Q: The target is a cupin domain-containing protein from an unclassified Sporosarcina, possibly just one domain of it.

Target sequence: MEKKSLLDYQEFDEKRFTKKNIYTKADSVAFVLNFFPGQEMPAHKHPGMNLTALAIQGNGVFTIDDQETTIMKDELIHCNGNLMIAFKNTSSEKTSIYVILNKADE

Starting nanobody, numbered sequentially along the chain: QVQLVESGGGLVQAGGSLRLSCAASGRTSSLSDMGWFRQAPGKEREFVAAINLSSGSTYYADSVKGRFTISRDNAKNTVYLQMNSLKPEDTAVYYCAAIFVSTTDFHELLFDYWGQGTQVTVSS

This is the structural model for those sequences.
């Protein structure tokens, strides 16, 4: 059993967004993404994975295959990793997103 | 988006050398680290080496330390893997990979972009 506090992974940087790893398993990883206002994560894919993203602080906009959706604190997005995903902190506040990536069953 | 293209793979005798190249294109200013993974037949993909593009800090898997050297040419958005003293166990498809944010945990699931791979075959 492992117990961890997400607060320990909320570390921000003025130059660019941060990604703080929580755990790494054979088929799964978890991390926290941290964004000062205006910072963004460029579009990319995670083929063969399922993505779960939970806003634990702040808010912002995900772009998933050219469709924008706002995520607010305590909201969760689950999507196929074969889709292009990007994020931007469009707010005036710090934003943190908890992410789990799992290998998808074929 | 970022695209990664590997080159330099091939067939080589044990004890020989090869140099792999990985050219990055697209939104390359977003990248923090680039590196190499490899996958031998019937095995899981494993970390080989990585370099931080800003600091030049390098990291190596224990199985290749002392034999492989990773380097960068930021003007060309290219990283290189110089592979010396090659062994049959080094036979694999070598993949270039890149990540947005610096890390010392080089698990494959944490990397954001991947190349198509280049075959390296080391014969005895």

A: All structures and outcomes here are model predictions, and none has been checked by experiment.

Q: What does R27F do in the binder's CDR1?

A: Its predicted effect is neutral. A flexible, positively charged side chain becomes an aromatic one, but neither the starting design nor this variant settles into a reliable position on the target, so there are no contacts to compare.

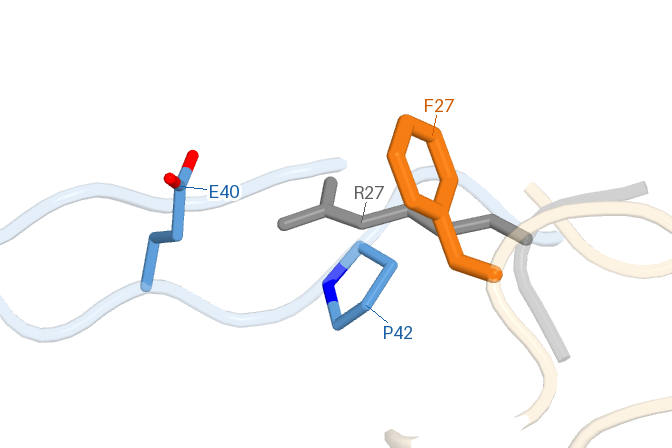
R27F near target E40 and P42, with the old side chain in gray, the new one in orange and target residues in blue. In every panel, a dashed line is a polar contact in that particular model; the discussion ignores those that don't recur across predictions.

Q: And R27T, at the same position?

A: The prediction is again about unchanged. A small polar residue leaves the binding mode as uncertain as arginine or phenylalanine does, and R27 stays.

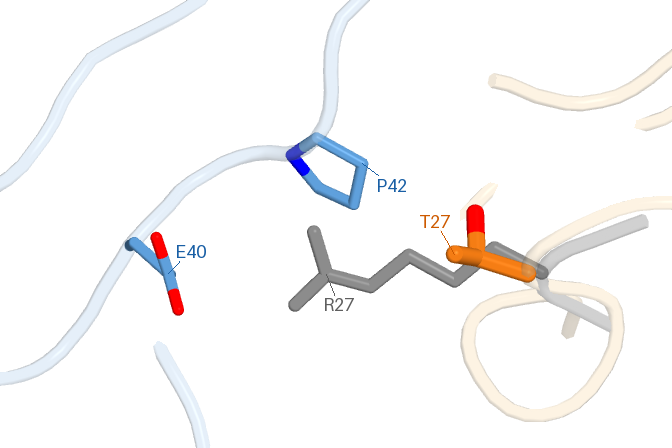
R27T, shown with target E40 and P42.

Q: What about Y113R in CDR3?

A: The predicted effect is negative, so Y113 is kept. The mutation trades an aromatic ring for a positive charge, but with neither version placed reliably, contacts cannot explain the decline.

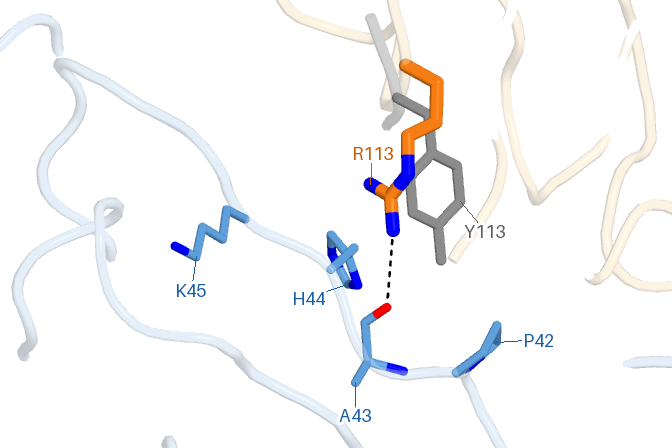
Y113R beside target P42, A43, H44 and K45.

Q: How do I99T and F100W fare together in CDR3?

A: The pair has a negative predicted effect and is dropped. One position becomes more polar and its neighbor bulkier. The binding mode remains unresolved, and either change could be responsible.

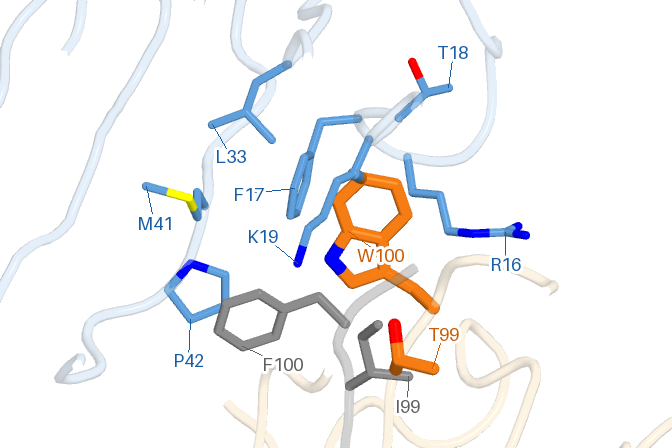
I99T and F100W, with target R16, F17, K19 and M41 among the nearby residues.

Q: What happens with S30Y in CDR1, plus L110A and D112S in CDR3?

A: The predicted effect is negative here too. This variant adds a ring, trims a hydrophobic side chain and removes a negative charge. There are still no dependable contacts to interpret, and the starting design remains the parent sequence.

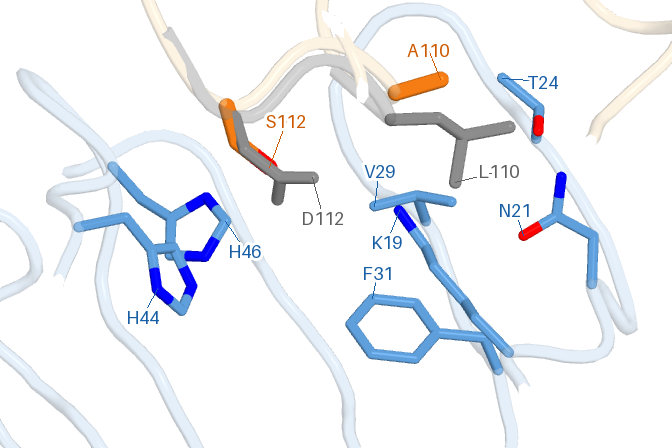
L110A and D112S among target residues including K19, N21, V29 and H44.

Q: What does L31M do in CDR1?

A: It makes no appreciable difference to the prediction. Methionine is a more flexible hydrophobic residue of similar size, and the binder's placement stays uncertain. L31 is retained.

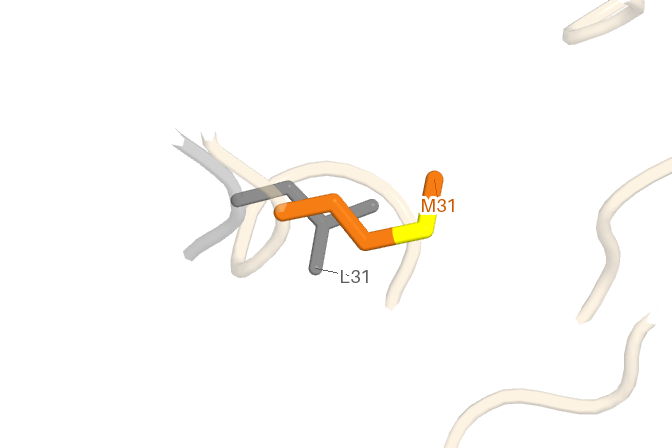
L31M, with no target residue close enough to be drawn.

Q: And S32V next door?

A: That is also predicted to be neutral. Replacing a hydroxyl-bearing side chain with a branched nonpolar one yields no clear binding mode, so the parent sequence is unchanged.

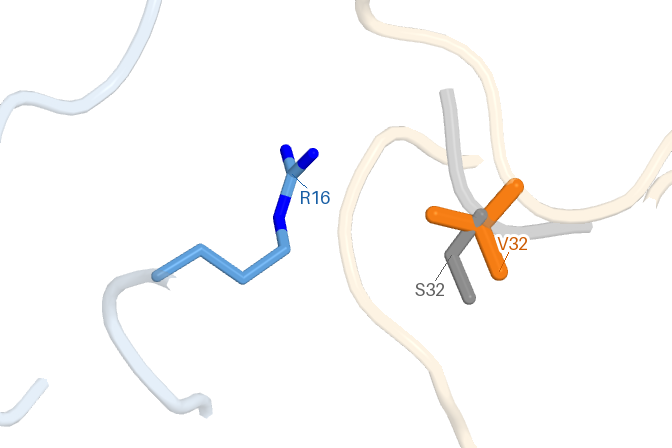
S32V, shown with target R16.

Q: What comes of D112E in CDR3?

A: The predicted effect is positive, and this variant becomes the parent sequence. With aspartate the binder had no settled position. Now it has one, in which E112 forms a salt bridge with target K19 and rests against target H44. Both side chains carry the same charge, so reach is the likely difference: one extra methylene may bring the carboxylate within range of the lysine.

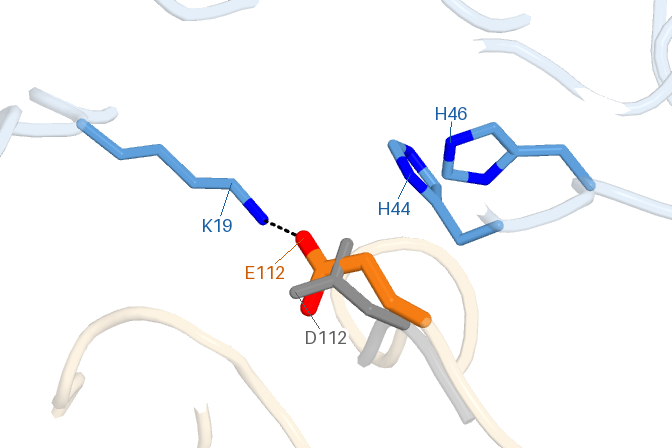
D112E alongside target K19, H44 and H46.

Q: What about D105T, L109V and L110V together, all in CDR3?

A: Their predicted effect is strongly negative, and none is kept. In the parent sequence, D105 touches and hydrogen-bonds to target T24. L109 lies against target D27, S28, V29, M49 and K103, while L110 contacts target N21 and V29 and makes a backbone hydrogen bond to target K19. The variant loses its defined placement altogether. Valine is shorter than leucine and branches closer to the backbone, so it may fill these sites poorly, but the loss of the aspartate could matter too.

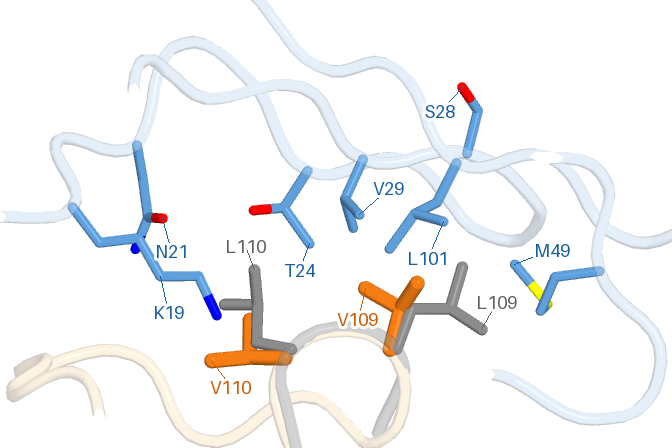
L109V and L110V laid onto the earlier design's pose, near target residues including K19, N21, V29 and M49.

Q: How does F100L fare?

A: The predicted effect is neutral, so F100 stays for now. Phenylalanine sits against the target's F17, M41, P42 and H44, and its backbone hydrogen-bonds to target R16. Leucine preserves all of this except the H44 contact. Elsewhere, binder E112 picks up target M41, and binder Q1 loses target A43. This largely nonpolar patch apparently does not require an aromatic ring.

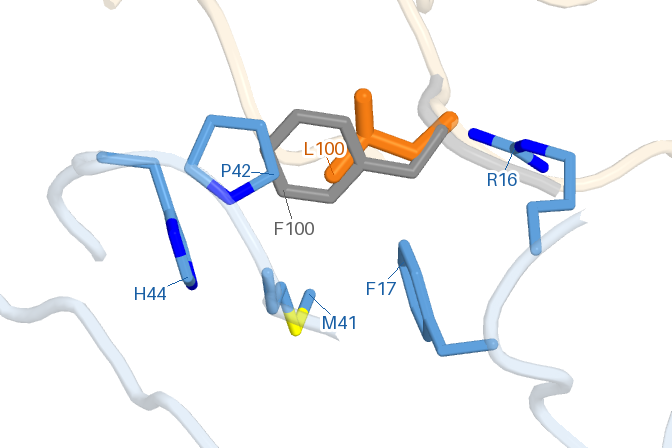
F100L with target R16, F17, M41, P42 and H44.

Q: What does S102G do in CDR3?

A: A large negative effect is predicted, and the mutation is set aside. S102 has no persistent contact with the target, yet with glycine the binding mode becomes uncertain. No lost side-chain contact with the target accounts for this. Glycine may alter the shape or flexibility of the loop in this parent sequence.

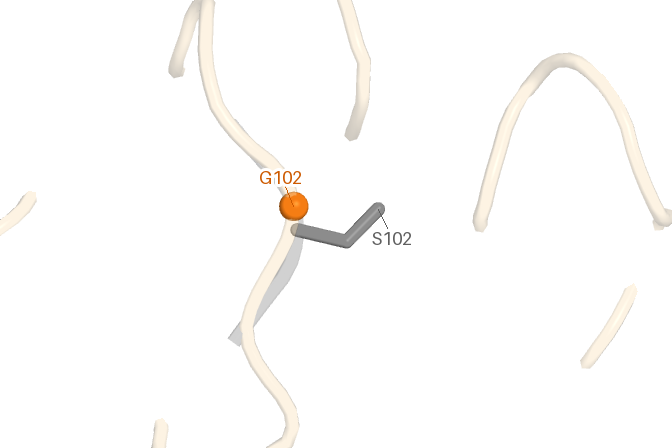
S102G laid onto the earlier design's pose, with no target residue near enough to draw.

Q: And F100H?

A: Its predicted effect is strongly negative, so it is discarded. The binder no longer holds the position in which F100 met target F17, M41, P42 and H44. Histidine retains a ring but is much more polar. Since leucine is tolerated, hydrophobic character seems to matter more here than ring shape.

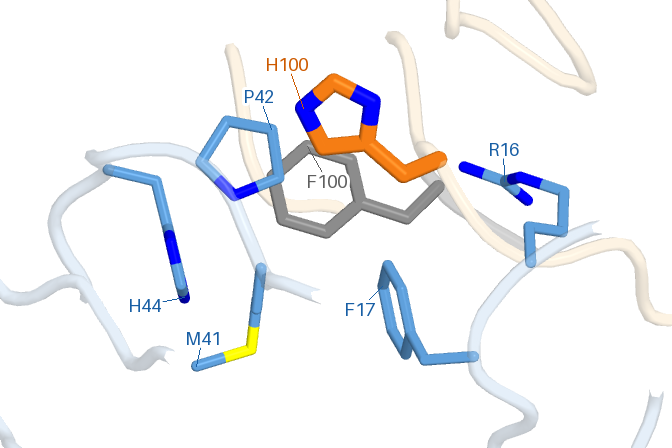
F100H laid onto the earlier design's pose, beside target R16, F17, M41, P42 and H44.

Q: What happens when F100L and S102G are combined with H107N, also in CDR3?

A: Together they have a positive predicted effect, and all three enter the parent sequence. L100 keeps the backbone bond to target R16 and the contacts with F17, M41 and P42, giving up H44. G102, like the serine, makes no lasting target contact. H107 lay against target T24, K25 and V29 and hydrogen-bonded to the backbone of K25 and A26, whereas the smaller N107 retains only the T24 contact and the K25 bond. Binder E112 gains target M41, and binder T103 loses a hydrogen bond to target N21.

These contacts do not explain the gain. On their own, F100L is neutral and S102G strongly negative, so the loop's residues seem to depend on one another. H107N is never tried alone and cannot be given the credit.

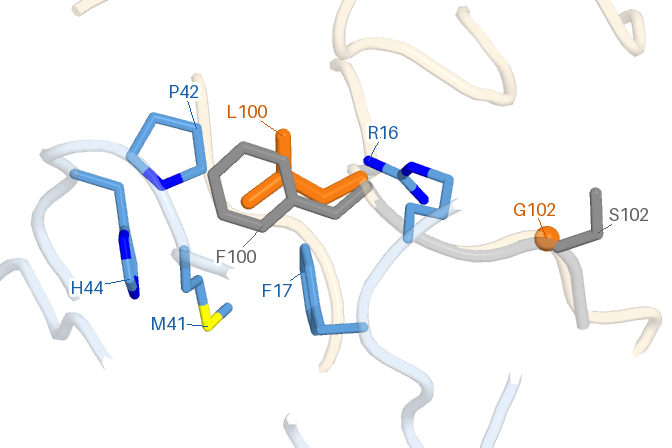
F100L and S102G, shown with target R16, F17, M41, P42 and H44.

Q: What about T103S and T104D in the same loop?

A: The effect is predicted to be positive, and both are carried forward. Binder residue 103 only grazes target N21, whether it is threonine or serine, and residue 104 has no consistent target contact before or after. A change in loop shape or charge might help, but the contacts offer no explanation, and the two mutations cannot be separated.

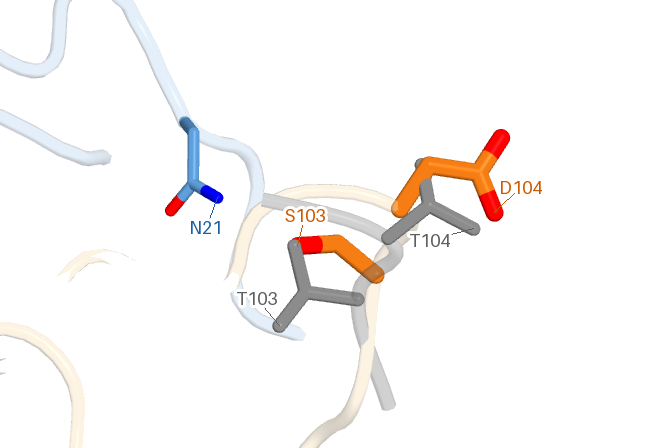
T103S and T104D, shown with target N21.

Q: How does a variant with S30E, S103T and L109V do?

A: The predicted effect is negative by a wide margin, and the parent sequence stands. S30 made a backbone hydrogen bond to target R16, S103 brushed target N21, and L109 nestled against target D27, S28, V29, M49 and K103. After the mutations, the binder has no dependable placement. L109V is common to this and an earlier strongly negative variant, which makes it a suspect, though it is never isolated.

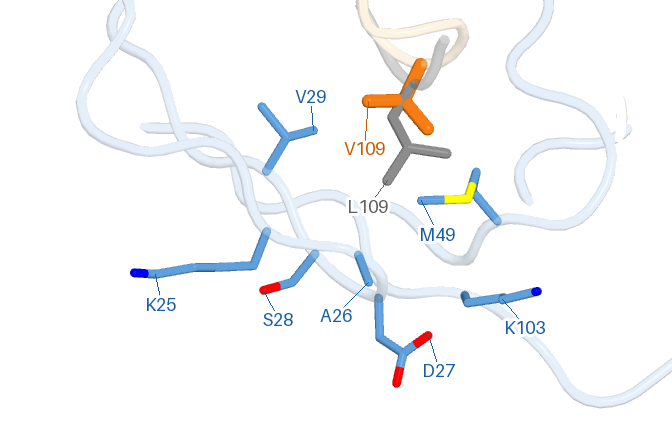
L109V near target residues including D27, S28, V29, M49 and K103.

Q: What does V101F do in CDR3?

A: It has a strongly negative predicted effect and is not adopted. V101 fits against target F17 and K19, and with phenylalanine the binding mode is no longer defined. The ring is plausibly too large for that space, which lies beside the lysine that pairs with binder E112.

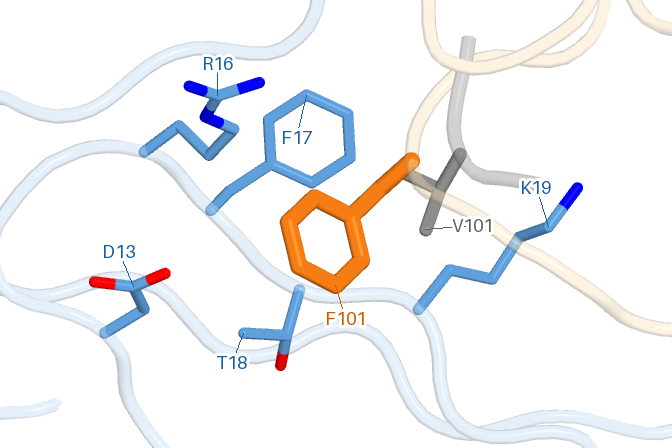
V101F with target D13, R16, F17, T18 and K19.

Q: Which design is best overall?

A: It is the one carrying F100L, S102G, T103S, T104D, H107N and D112E, all in CDR3. It is predicted to be far better than the start, although confidence in its modelled interface is only moderate.

Final sequence: QVQLVESGGGLVQAGGSLRLSCAASGRTSSLSDMGWFRQAPGKEREFVAAINLSSGSTYYADSVKGRFTISRDNAKNTVYLQMNSLKPEDTAVYYCAAILVGSDDFNELLFEYWGQGTQVTVSS

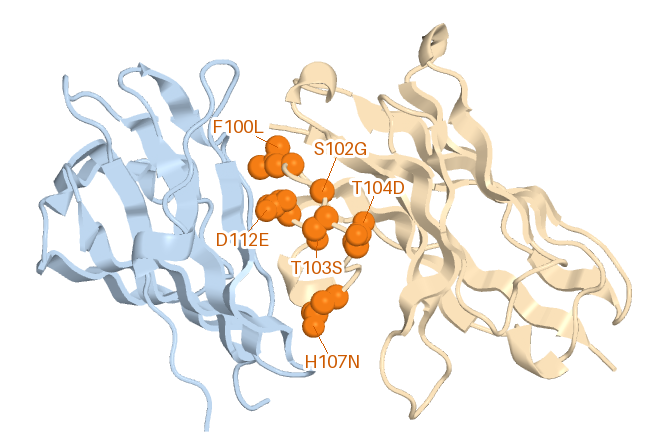
The whole final complex, with the target in pale blue, the binder in pale orange and side chains that differ from the start as orange spheres.

Q: What does this target want from a binder?

A: The predictions favor an interface carried mainly by CDR3, with hydrophobic contacts supported by acidic residues facing the target's lysines. The clearest single preference is glutamate over aspartate at binder position 112, reaching target K19. Binder E108 and framework E44 also form salt bridges with target K103, though neither is varied.

Binder position 100 favors leucine or phenylalanine against target F17, M41 and P42, and position 101 favors a compact valine against target F17 and K19. Leucines at binder positions 109 and 110 cover the surface around target V29, extending to target M49 and F31 respectively, although the evidence for keeping them comes from combined mutations.

Polar contacts complete the modelled site. Binder D105 hydrogen-bonds to target T24, N107 to the backbone of target K25, and the backbones of S30 and L100 to target R16. Binder Y113 lies against target A43 and H44 and bonds to the A43 backbone.

The predictions disfavor histidine at binder position 100, phenylalanine at 101 and arginine at 113, and they suggest caution about shortening either leucine at 109 or 110. Glycine at 102 is favored only together with its accompanying mutations, so even loop positions that hardly meet the target are best judged in combination.